Q: What is the target?

A: It is a DUF982 domain-containing protein from Mesorhizobium, or possibly one domain of it.

Q: The binder is an antibody Fv, and these are the starting sequences.

Target: MTLVRPADGVSPGATRDGGAAMDEAWFSRPVPVANGISGEINNVLNANQAIDLLTKHWRGAGSQKHKTALRACRQAMNGGIAADLARDALIDAAREAHMLVE

Binder: VH: EVQLVESGGGLVQPGGSLRLSCAASGFSLSLYAIHWVRQAPGKGLEWVARISTNRGRTNYADSVKGRFTISADTSKNTAYLQMNSLRAEDTAVYYCARFNLDDSFTPAKYWGQGTLVTVSS VL: DIQMTQSPSSLSASVGDRVTITCRASQDIYDFLAWYQQKPGKAPKLLIYSADNLESGVPSRFSGSGSGTDFTLTISSLQPEDFATYYCQQDYSPLSTFGQGTKVEIK

Co-folded model of the target and the binder:
Amino acid sequence: MTLVRPADGVSPGATRDGGAAMDEAWFSRPVPVANGISGEINNVLNANQAIDLLTKHWRGAGSQKHKTALRACRQAMNGGIAADLARDALIDAAREAHMLVE
Amino acid sequence: EVQLVESGGGLVQPGGSLRLSCAASGFSLSLYAIHWVRQAPGKGLEWVARISTNRGRTNYADSVKGRFTISADTSKNTAYLQMNSLRAEDTAVYYCARFNLDDSFTPAKYWGQGTLVTVSS
Amino acid sequence: DIQMTQSPSSLSASVGDRVTITCRASQDIYDFLAWYQQKPGKAPKLLIYSADNLESGVPSRFSGSGSGTDFTLTISSLQPEDFATYYCQQDYSPLSTFGQGTKVEIK
Repeated sequence: MTLVRPADGVSPGATRDGGAAMDEAWFSRPVPVANGISGEINNVLNANQAIDLLTKHWRGAGSQKHKTALRACRQAMNGGIAADLARDALIDAAREAHMLVE
Repeated sequence: EVQLVESGGGLVQPGGSLRLSCAASGFSLSLYAIHWVRQAPGKGLEWVARISTNRGRTNYADSVKGRFTISADTSKNTAYLQMNSLRAEDTAVYYCARFNLDDSFTPAKYWGQGTLVTVSS
Repeated sequence: DIQMTQSPSSLSASVGDRVTITCRASQDIYDFLAWYQQKPGKAPKLLIYSADNLESGVPSRFSGSGSGTDFTLTISSLQPEDFATYYCQQDYSPLSTFGQGTKVEIK
């Protein structure tokens, strides 16, 4: 399945100039993650989707790597770090939680 | 070691222009946002501007919108603050800073030493 | 913009006193709050990150607490070297705003 990344990286509904401008922070490559509750495999495409998974469907929530991934994804959405740095943190957390599809 | 070094401050008349530079080392500007923060003599810290990692998206404080432009040259690993239509109230020490995370994703705050801009007739 | 309201604006205290400074955010910033100490002529020095984590090398008499919108910096036993201005900062939003500062004077 081929996904189209927005040209400017700004997600629909993100606040722009002068406000808390957030974007979805698209990853250069998907992260395949098994849902911690259903086991359904999702290709996580961006930090926004990662935050949803990390907050709602995570096995072993509250570990250090889980908190680190959540922090990194939130920072990527505000444009503070590159999206692929948050992707790296998500992979580490998913591997620890045995949710990463390798 | 992460370092930020500001330059380009000086004395300028009201209505004038000045460009500040922030030379970064120990990290790539393509991976981390850069902020400008200023402090007028005897006053508090005022956030001024940010340039993000994704396609140079920028944000500005209301007090400087339309007059200041933040930019970056990733090949030189340097951020800039172009300040136009300067006013006496823009007199301040200008710091560049990196606020979000270190390479281990722990919150980190790195500041330059500041550069003084004086706007005076 | 996320407004950071810091209080008090100044205080005077004696060596050994317990000092409390508060900071309120105009919206939820989770734990994306830092506390700084600034002495005259110097850049701000980080004391606390993520609301309650002590930065390396900062004395244990400094502590932070709070989450969401209400945050507190506490100095458990004020020392002469703690004469400074203190700032809170949120780094949740792209506009990384600061509190107005609290000047702490030692009697």

Where is the site?

A: It includes helical residues from Lys67 to Asn78, a loop from Gly79 to Ala82, helical Leu85 and Ala89, and an earlier loop region around Ala20 and Asp23. Binder residues are marked HC or LC, for heavy or light chain, and unmarked residues are the target's. Numbering is sequential along each chain. All structures and binding effects here are computed, and would need experiments to confirm them.

Q: Each step is compared with the reference, the best design so far. Is HC arginine 55 to serine, in CDR-H2, predicted to give the target a stronger partner?

A: No, a much weaker one. Neither side chain has a stable target contact, so the effect seems indirect. HC Thr53 loses its backbone hydrogen bond with Gly79 and its contact with Ile81, and HC Asn54 loses its bond to Asp23. New contacts from HC Ser52 and HC Asn54 apparently do not compensate.

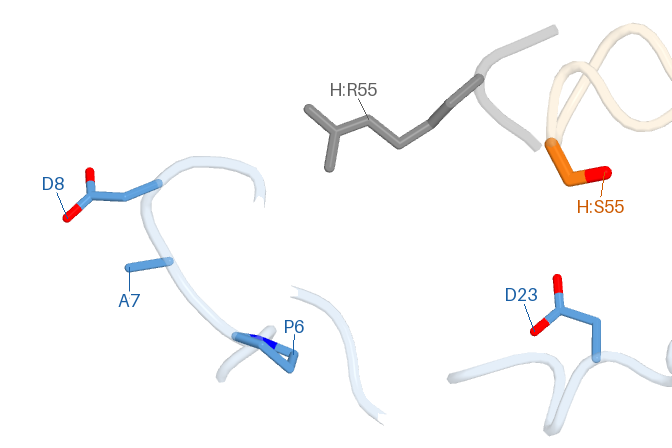
HC arginine 55 to serine near Asp8 and Asp23, with the old side chain gray, the new one orange and target residues blue. These views use one predicted model apiece and draw its polar contacts as dashes; a bond that most other predictions lack is treated as absent in the text.

Q: Is predicted binding lost with HC phenylalanine 105 to alanine, in CDR-H3?

A: No, it is preserved. The ring lies against Thr68 and Ala89, while alanine makes no lasting contact, so that packing seems dispensable. With no gain, the reference stays.

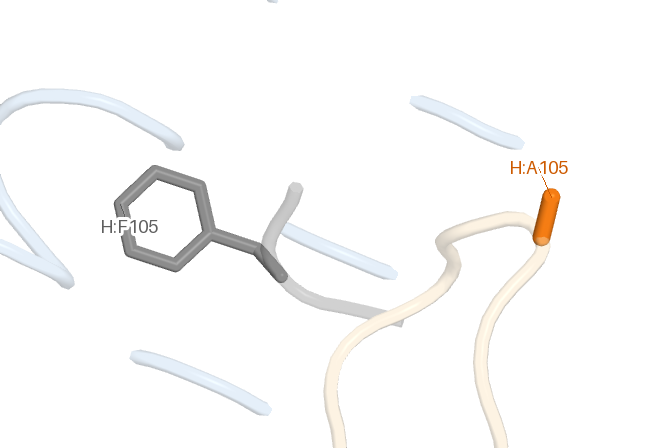
HC phenylalanine 105 to alanine, with the old binder overlaid on the new pose and no target residue close enough to draw.

Q: Is the HC asparagine 54 to lysine variant, in CDR-H2, modelled as worse at binding?

A: Yes, far worse. Asparagine hydrogen-bonds to Asp23, while the variant has no reliable placement on the target. Lysine could in principle pair with an aspartate, but its length may not suit this spot.

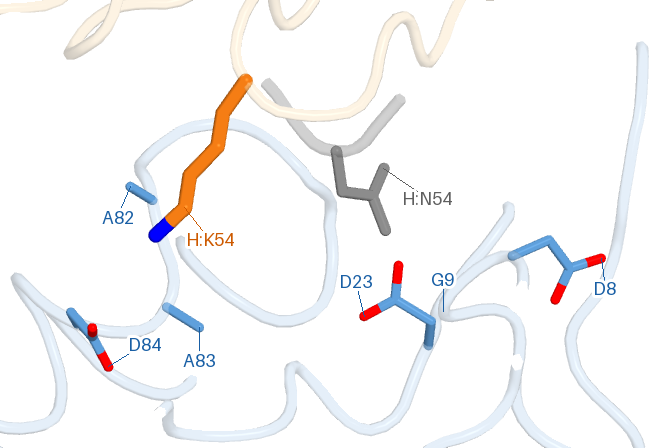
HC asparagine 54 to lysine, overlaid on the earlier pose near Asp23, Ala82 and Asp84.

Q: With HC leucine 31 to tyrosine, in CDR-H1, is the variant expected to bind more tightly?

A: No, less tightly. Both residues touch Ala82 and share a backbone hydrogen bond with it. Tyrosine also reaches Leu85, and HC Arg55 gains a bond to the Gly9 backbone, while LC Leu95 leaves Gly19. Additional contact is no guarantee of a better fit.

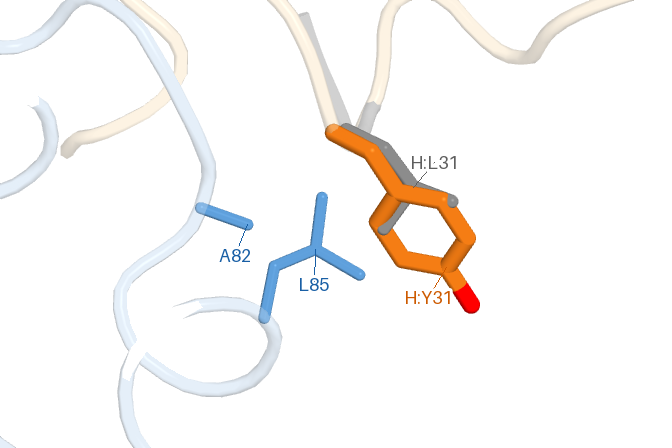
HC leucine 31 to tyrosine beside Ala82 and Leu85.

Q: Would the HC leucine 31 to phenylalanine variant be expected to bind less well than the reference?

A: Yes, weaker binding is predicted. The Ala82 contact and backbone bond persist, but the binder settles differently. Both aromatics fall short, so tyrosine's hydroxyl is unlikely to be the whole problem; leucine's shape may simply fit better.

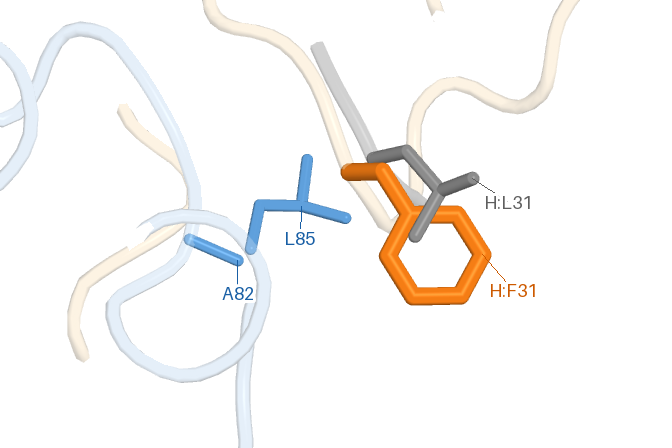
HC leucine 31 to phenylalanine beside Ala82 and Leu85.

Q: Does LC leucine 95 to proline, in CDR-L3, give better predicted affinity?

A: No, the predicted affinity is poorer. Leucine rests against Gly18 and Gly19, and proline holds neither. The binder moves, and LC Pro94 leaves Ala20. A second consecutive proline may constrain the loop unfavorably.

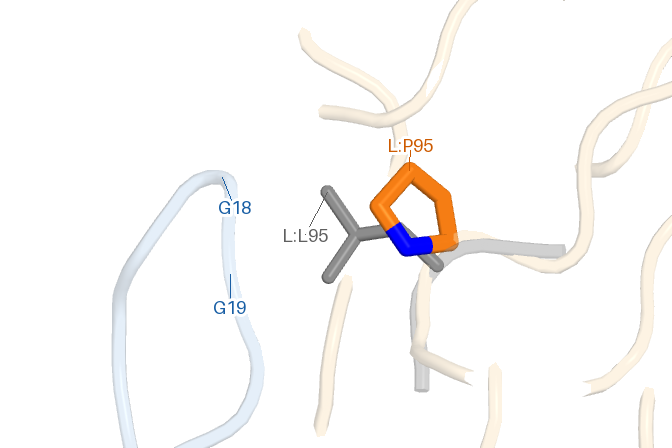
LC leucine 95 to proline near Gly18 and Gly19.

Q: Could you check whether LC phenylalanine 32 to glutamate, in CDR-L1, makes a stronger partner in the predictions?

A: Yes, it is predicted to be a stronger partner, and it becomes the reference. The ring lies against Arg71, Arg74 and Gln75, whereas glutamate only grazes Arg71 and Gln75. LC Pro94 and LC Leu95 also lose contact with Ala20 and Gly19. The contacts do not explain the gain, though a negative charge plausibly suits this arginine-bearing helix.

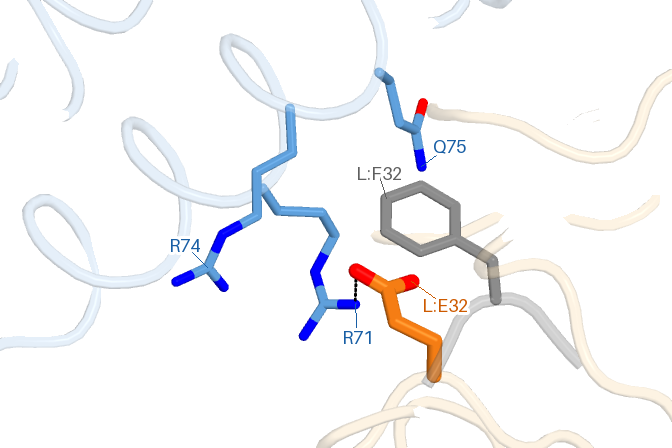
LC phenylalanine 32 to glutamate facing Arg71, Arg74 and Gln75.

Q: Is computed binding lost with LC aspartate 91 to leucine, in CDR-L3?

A: Yes, it declines sharply. Aspartate only brushes Gln75, yet with leucine no dependable complex emerges. So light a contact cannot account for that; the aspartate may support its loop or help complement the target's positive charge.

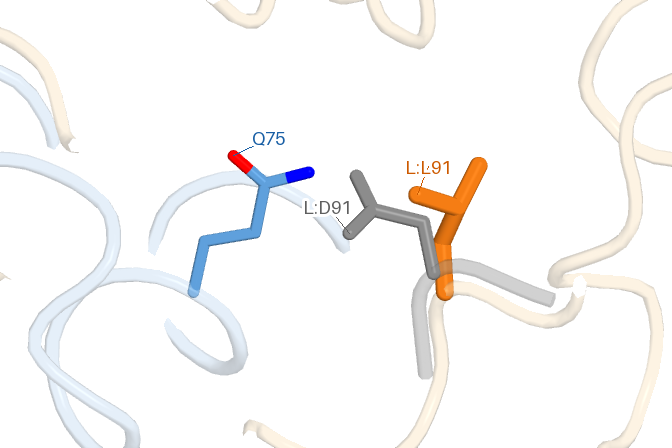
LC aspartate 91 to leucine, overlaid on the earlier pose beside Gln75.

Q: Is the HC leucine 31 to aspartate variant predicted to be worse at binding than the reference?

A: Yes, it is worse. Aspartate keeps the Ala82 interactions and reaches Leu85, but the binder shifts. HC Thr53 loses its Gly79 backbone bond and Ile81 contact, despite gains nearby that include a salt bridge from HC Arg55 to Asp23. Like the rings, a charge seems to suit this nonpolar patch less well than leucine.

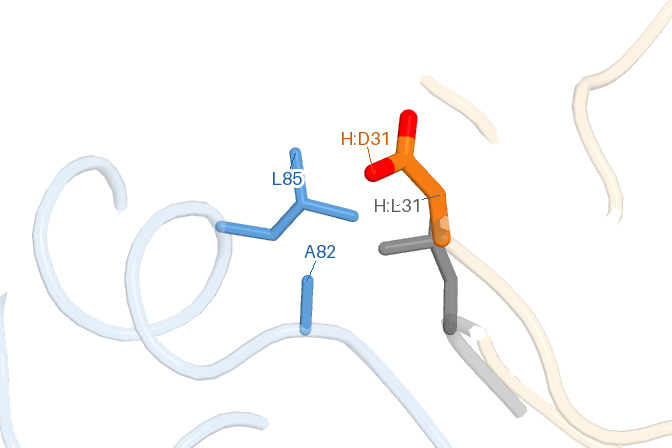
HC leucine 31 to aspartate beside Ala82 and Leu85.

Q: Does HC alanine 33 to histidine, in CDR-H1, make the modelled binding tighter?

A: No, far less tight. Alanine sits against Gly80, their backbones hydrogen-bonded, while the histidine variant has no convincing bound arrangement. Such a close approach probably leaves no room for a ring.

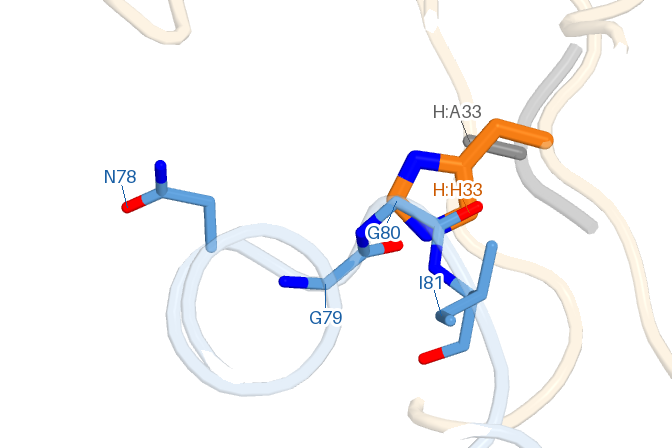
HC alanine 33 to histidine, overlaid on the earlier pose beside Asn78, Gly79, Gly80 and Ile81.

Q: Would one expect LC glutamate 32 to aspartate to weaken binding?

A: No, comparable binding is expected. Where glutamate skims Arg71 and Gln75, aspartate lies against Arg71 and forms a salt bridge with it. The binder adjusts, and LC Pro94 regains Ala20. The shared charge may matter more than a particular pairing. The reference keeps glutamate.

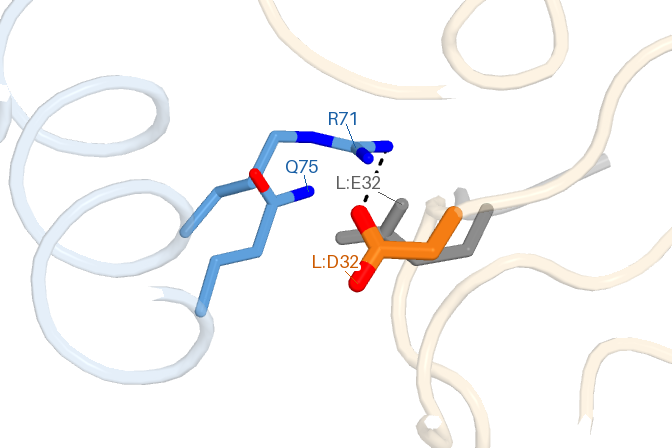
LC glutamate 32 to aspartate facing Arg71 and Gln75.

Q: Does HC tyrosine 32 to lysine, in CDR-H1, improve the computed affinity?

A: No, it is much poorer. Lysine still touches Ile81 and Leu85, but the binder is displaced, and HC Asn100 gives up Gln75 for a bond to the Gly80 backbone. A flexible, charged chain is probably a poor replacement for a broad ring on these hydrophobic residues.

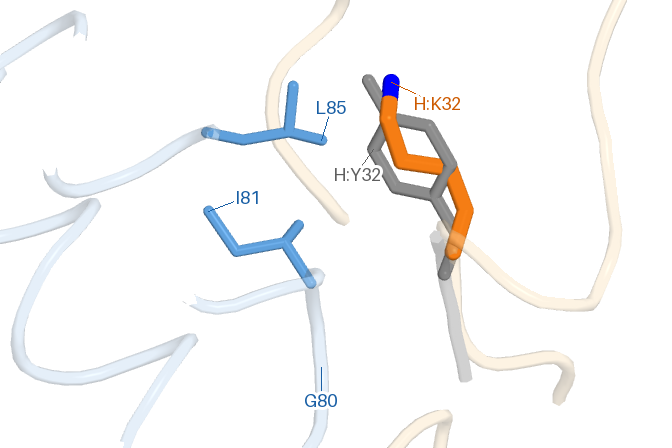
HC tyrosine 32 to lysine beside Gly80, Ile81 and Leu85.

Q: Is HC proline 107 to glutamate, in CDR-H3, predicted to give the target a stronger partner?

A: No, an equivalent one. Proline touches Arg71, while glutamate finds no consistent contact, and the HC Leu101 backbone gains a bond to Gln75. Evidently not every acid introduced around Arg71 helps.

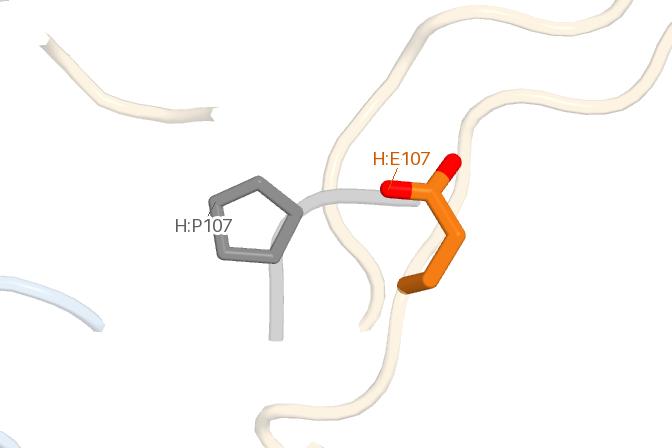
HC proline 107 to glutamate, with the old binder overlaid on the new pose and no target residue close enough to draw.

Q: Is modelled binding lost with LC proline 94 to valine, in CDR-L3?

A: No, it is preserved. Both compact, nonpolar residues rest against Asn78. As the binder repositions, LC Glu32 gains a salt bridge with Arg74 and LC Tyr92 loses its backbone bond to Asn78, changes that may offset each other.

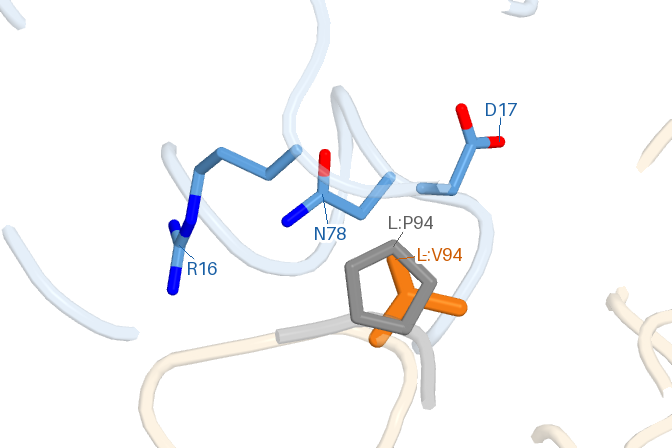
LC proline 94 to valine near Arg16, Asp17 and Asn78.

Q: Is the HC phenylalanine 105 to arginine variant expected to be worse at binding?

A: No, it is equivalent. In the present reference, the ring touches Thr68, Leu85, Asp88 and Ala89. Arginine keeps Asp88 and adds a salt bridge with Asp92, while HC Asn100 loses its Gln75 bond and HC Pro107 leaves Arg71. Together with the alanine result, this suggests a permissive position.

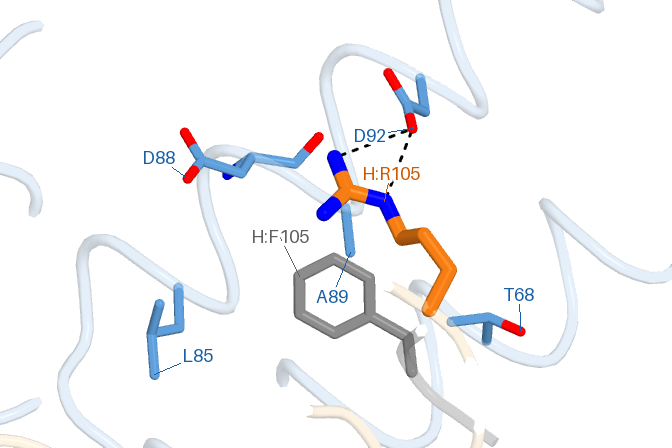
HC phenylalanine 105 to arginine near Thr68, Leu85, Asp88, Ala89 and Asp92.

Q: With HC asparagine 54 to glutamine, is the variant predicted to bind more tightly?

A: No, less tightly. Asparagine touches Glu24 in this reference, whereas glutamine meets Ala82 and bonds to the Ala83 backbone. The binder shifts and gains some contacts, but HC Thr53 again loses its Gly79 backbone bond and Ile81 contact. As with lysine, extra length seems unwelcome.

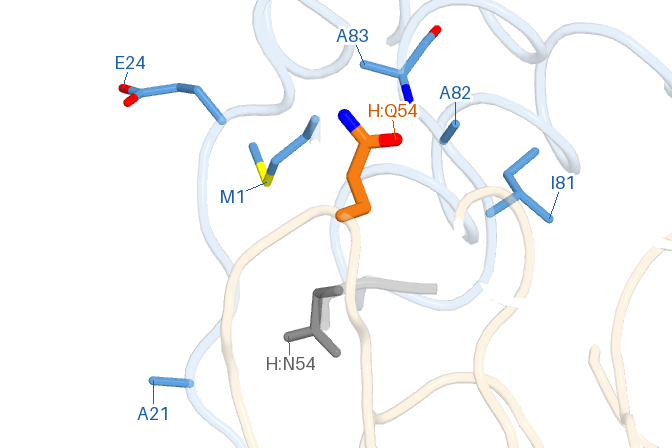
HC asparagine 54 to glutamine near Glu24, Ala82 and Ala83.

Q: Would the HC arginine 55 to phenylalanine variant be expected to bind less well?

A: No, comparable binding is predicted. Neither residue holds the target consistently. The binder moves, HC Arg57 bonds to the backbones of Ala21 and Met77, and LC Tyr92 loses its Asn78 bond. Given serine's result, size may matter more than charge here, although the two substitutions are made in different references.

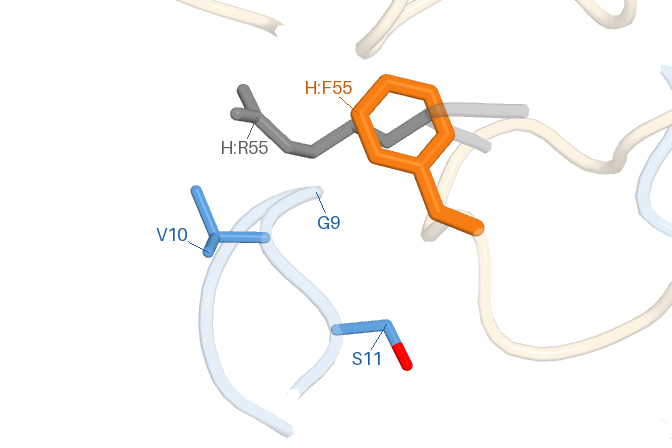
HC arginine 55 to phenylalanine near Gly9, Val10 and Ser11.

Q: Does HC leucine 101 to phenylalanine, in CDR-H3, give better predicted affinity?

A: Yes, the predicted affinity is better, and this variant becomes the reference. Leucine touches Arg71 and Ala72; phenylalanine keeps both and extends to Gln75 and Ile81. The ring probably fills the space between helix and loop more fully. That seems to outweigh what is lost as the binder resettles: HC Asn100's packing against Gln75 and LC Tyr92's bond to Asn78.

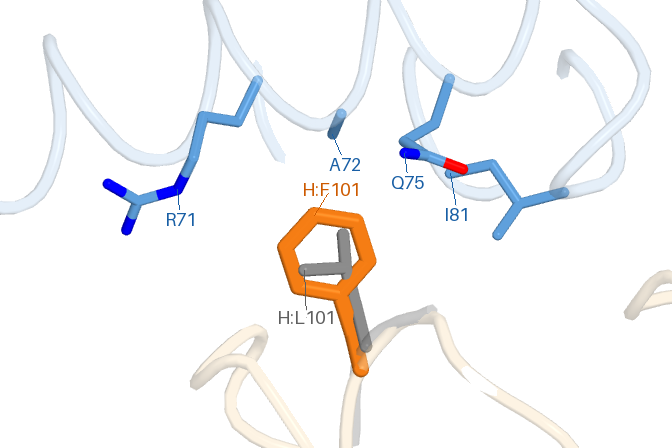
HC leucine 101 to phenylalanine, with the old binder overlaid on the new pose beside Arg71, Ala72, Gln75 and Ile81.

Q: Which design is best overall?

A: The one carrying LC phenylalanine 32 to glutamate and HC leucine 101 to phenylalanine. It is predicted to bind better than the starting design, with a confidently modelled interface.

Its sequence is: VH: EVQLVESGGGLVQPGGSLRLSCAASGFSLSLYAIHWVRQAPGKGLEWVARISTNRGRTNYADSVKGRFTISADTSKNTAYLQMNSLRAEDTAVYYCARFNFDDSFTPAKYWGQGTLVTVSS VL: DIQMTQSPSSLSASVGDRVTITCRASQDIYDELAWYQQKPGKAPKLLIYSADNLESGVPSRFSGSGSGTDFTLTISSLQPEDFATYYCQQDYSPLSTFGQGTKVEIK

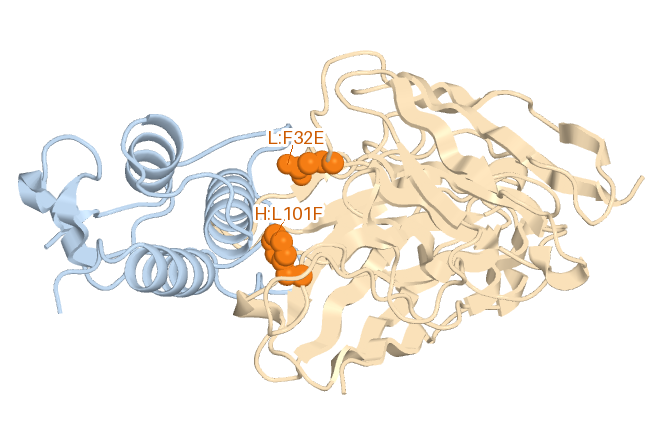
The whole final complex, with the target pale blue, the binder pale orange and side chains that differ from the start as orange spheres.

Q: What does this target want from a binder?

A: The predictions favor a close heavy-chain grip on the loop from Gly79 to Ala82, built on backbone hydrogen bonds from HC Leu31, HC Ala33 and HC Thr53. They favor leucine at HC 31, a small side chain at HC 33, tyrosine at HC 32 over Ile81 and Leu85, short polar asparagine at HC 54, and a large residue at HC 55.

Along the helix, where HC Asn100 bonds to Gln75, they favor an aromatic ring at HC 101 and an acid at LC 32, even without a firm contact. LC Asp91 and LC Leu95 are worth keeping, while HC 105, HC 107 and LC 94 tolerate the changes tried.

The predictions argue against bulk at HC 33, longer side chains at HC 54, rings or an acid at HC 31, lysine at HC 32, serine at HC 55, leucine at LC 91 and proline at LC 95. Every substitution that pulls HC Thr53 off its Gly79 backbone bond and Ile81 contact is also predicted to weaken binding, whatever new contacts it brings.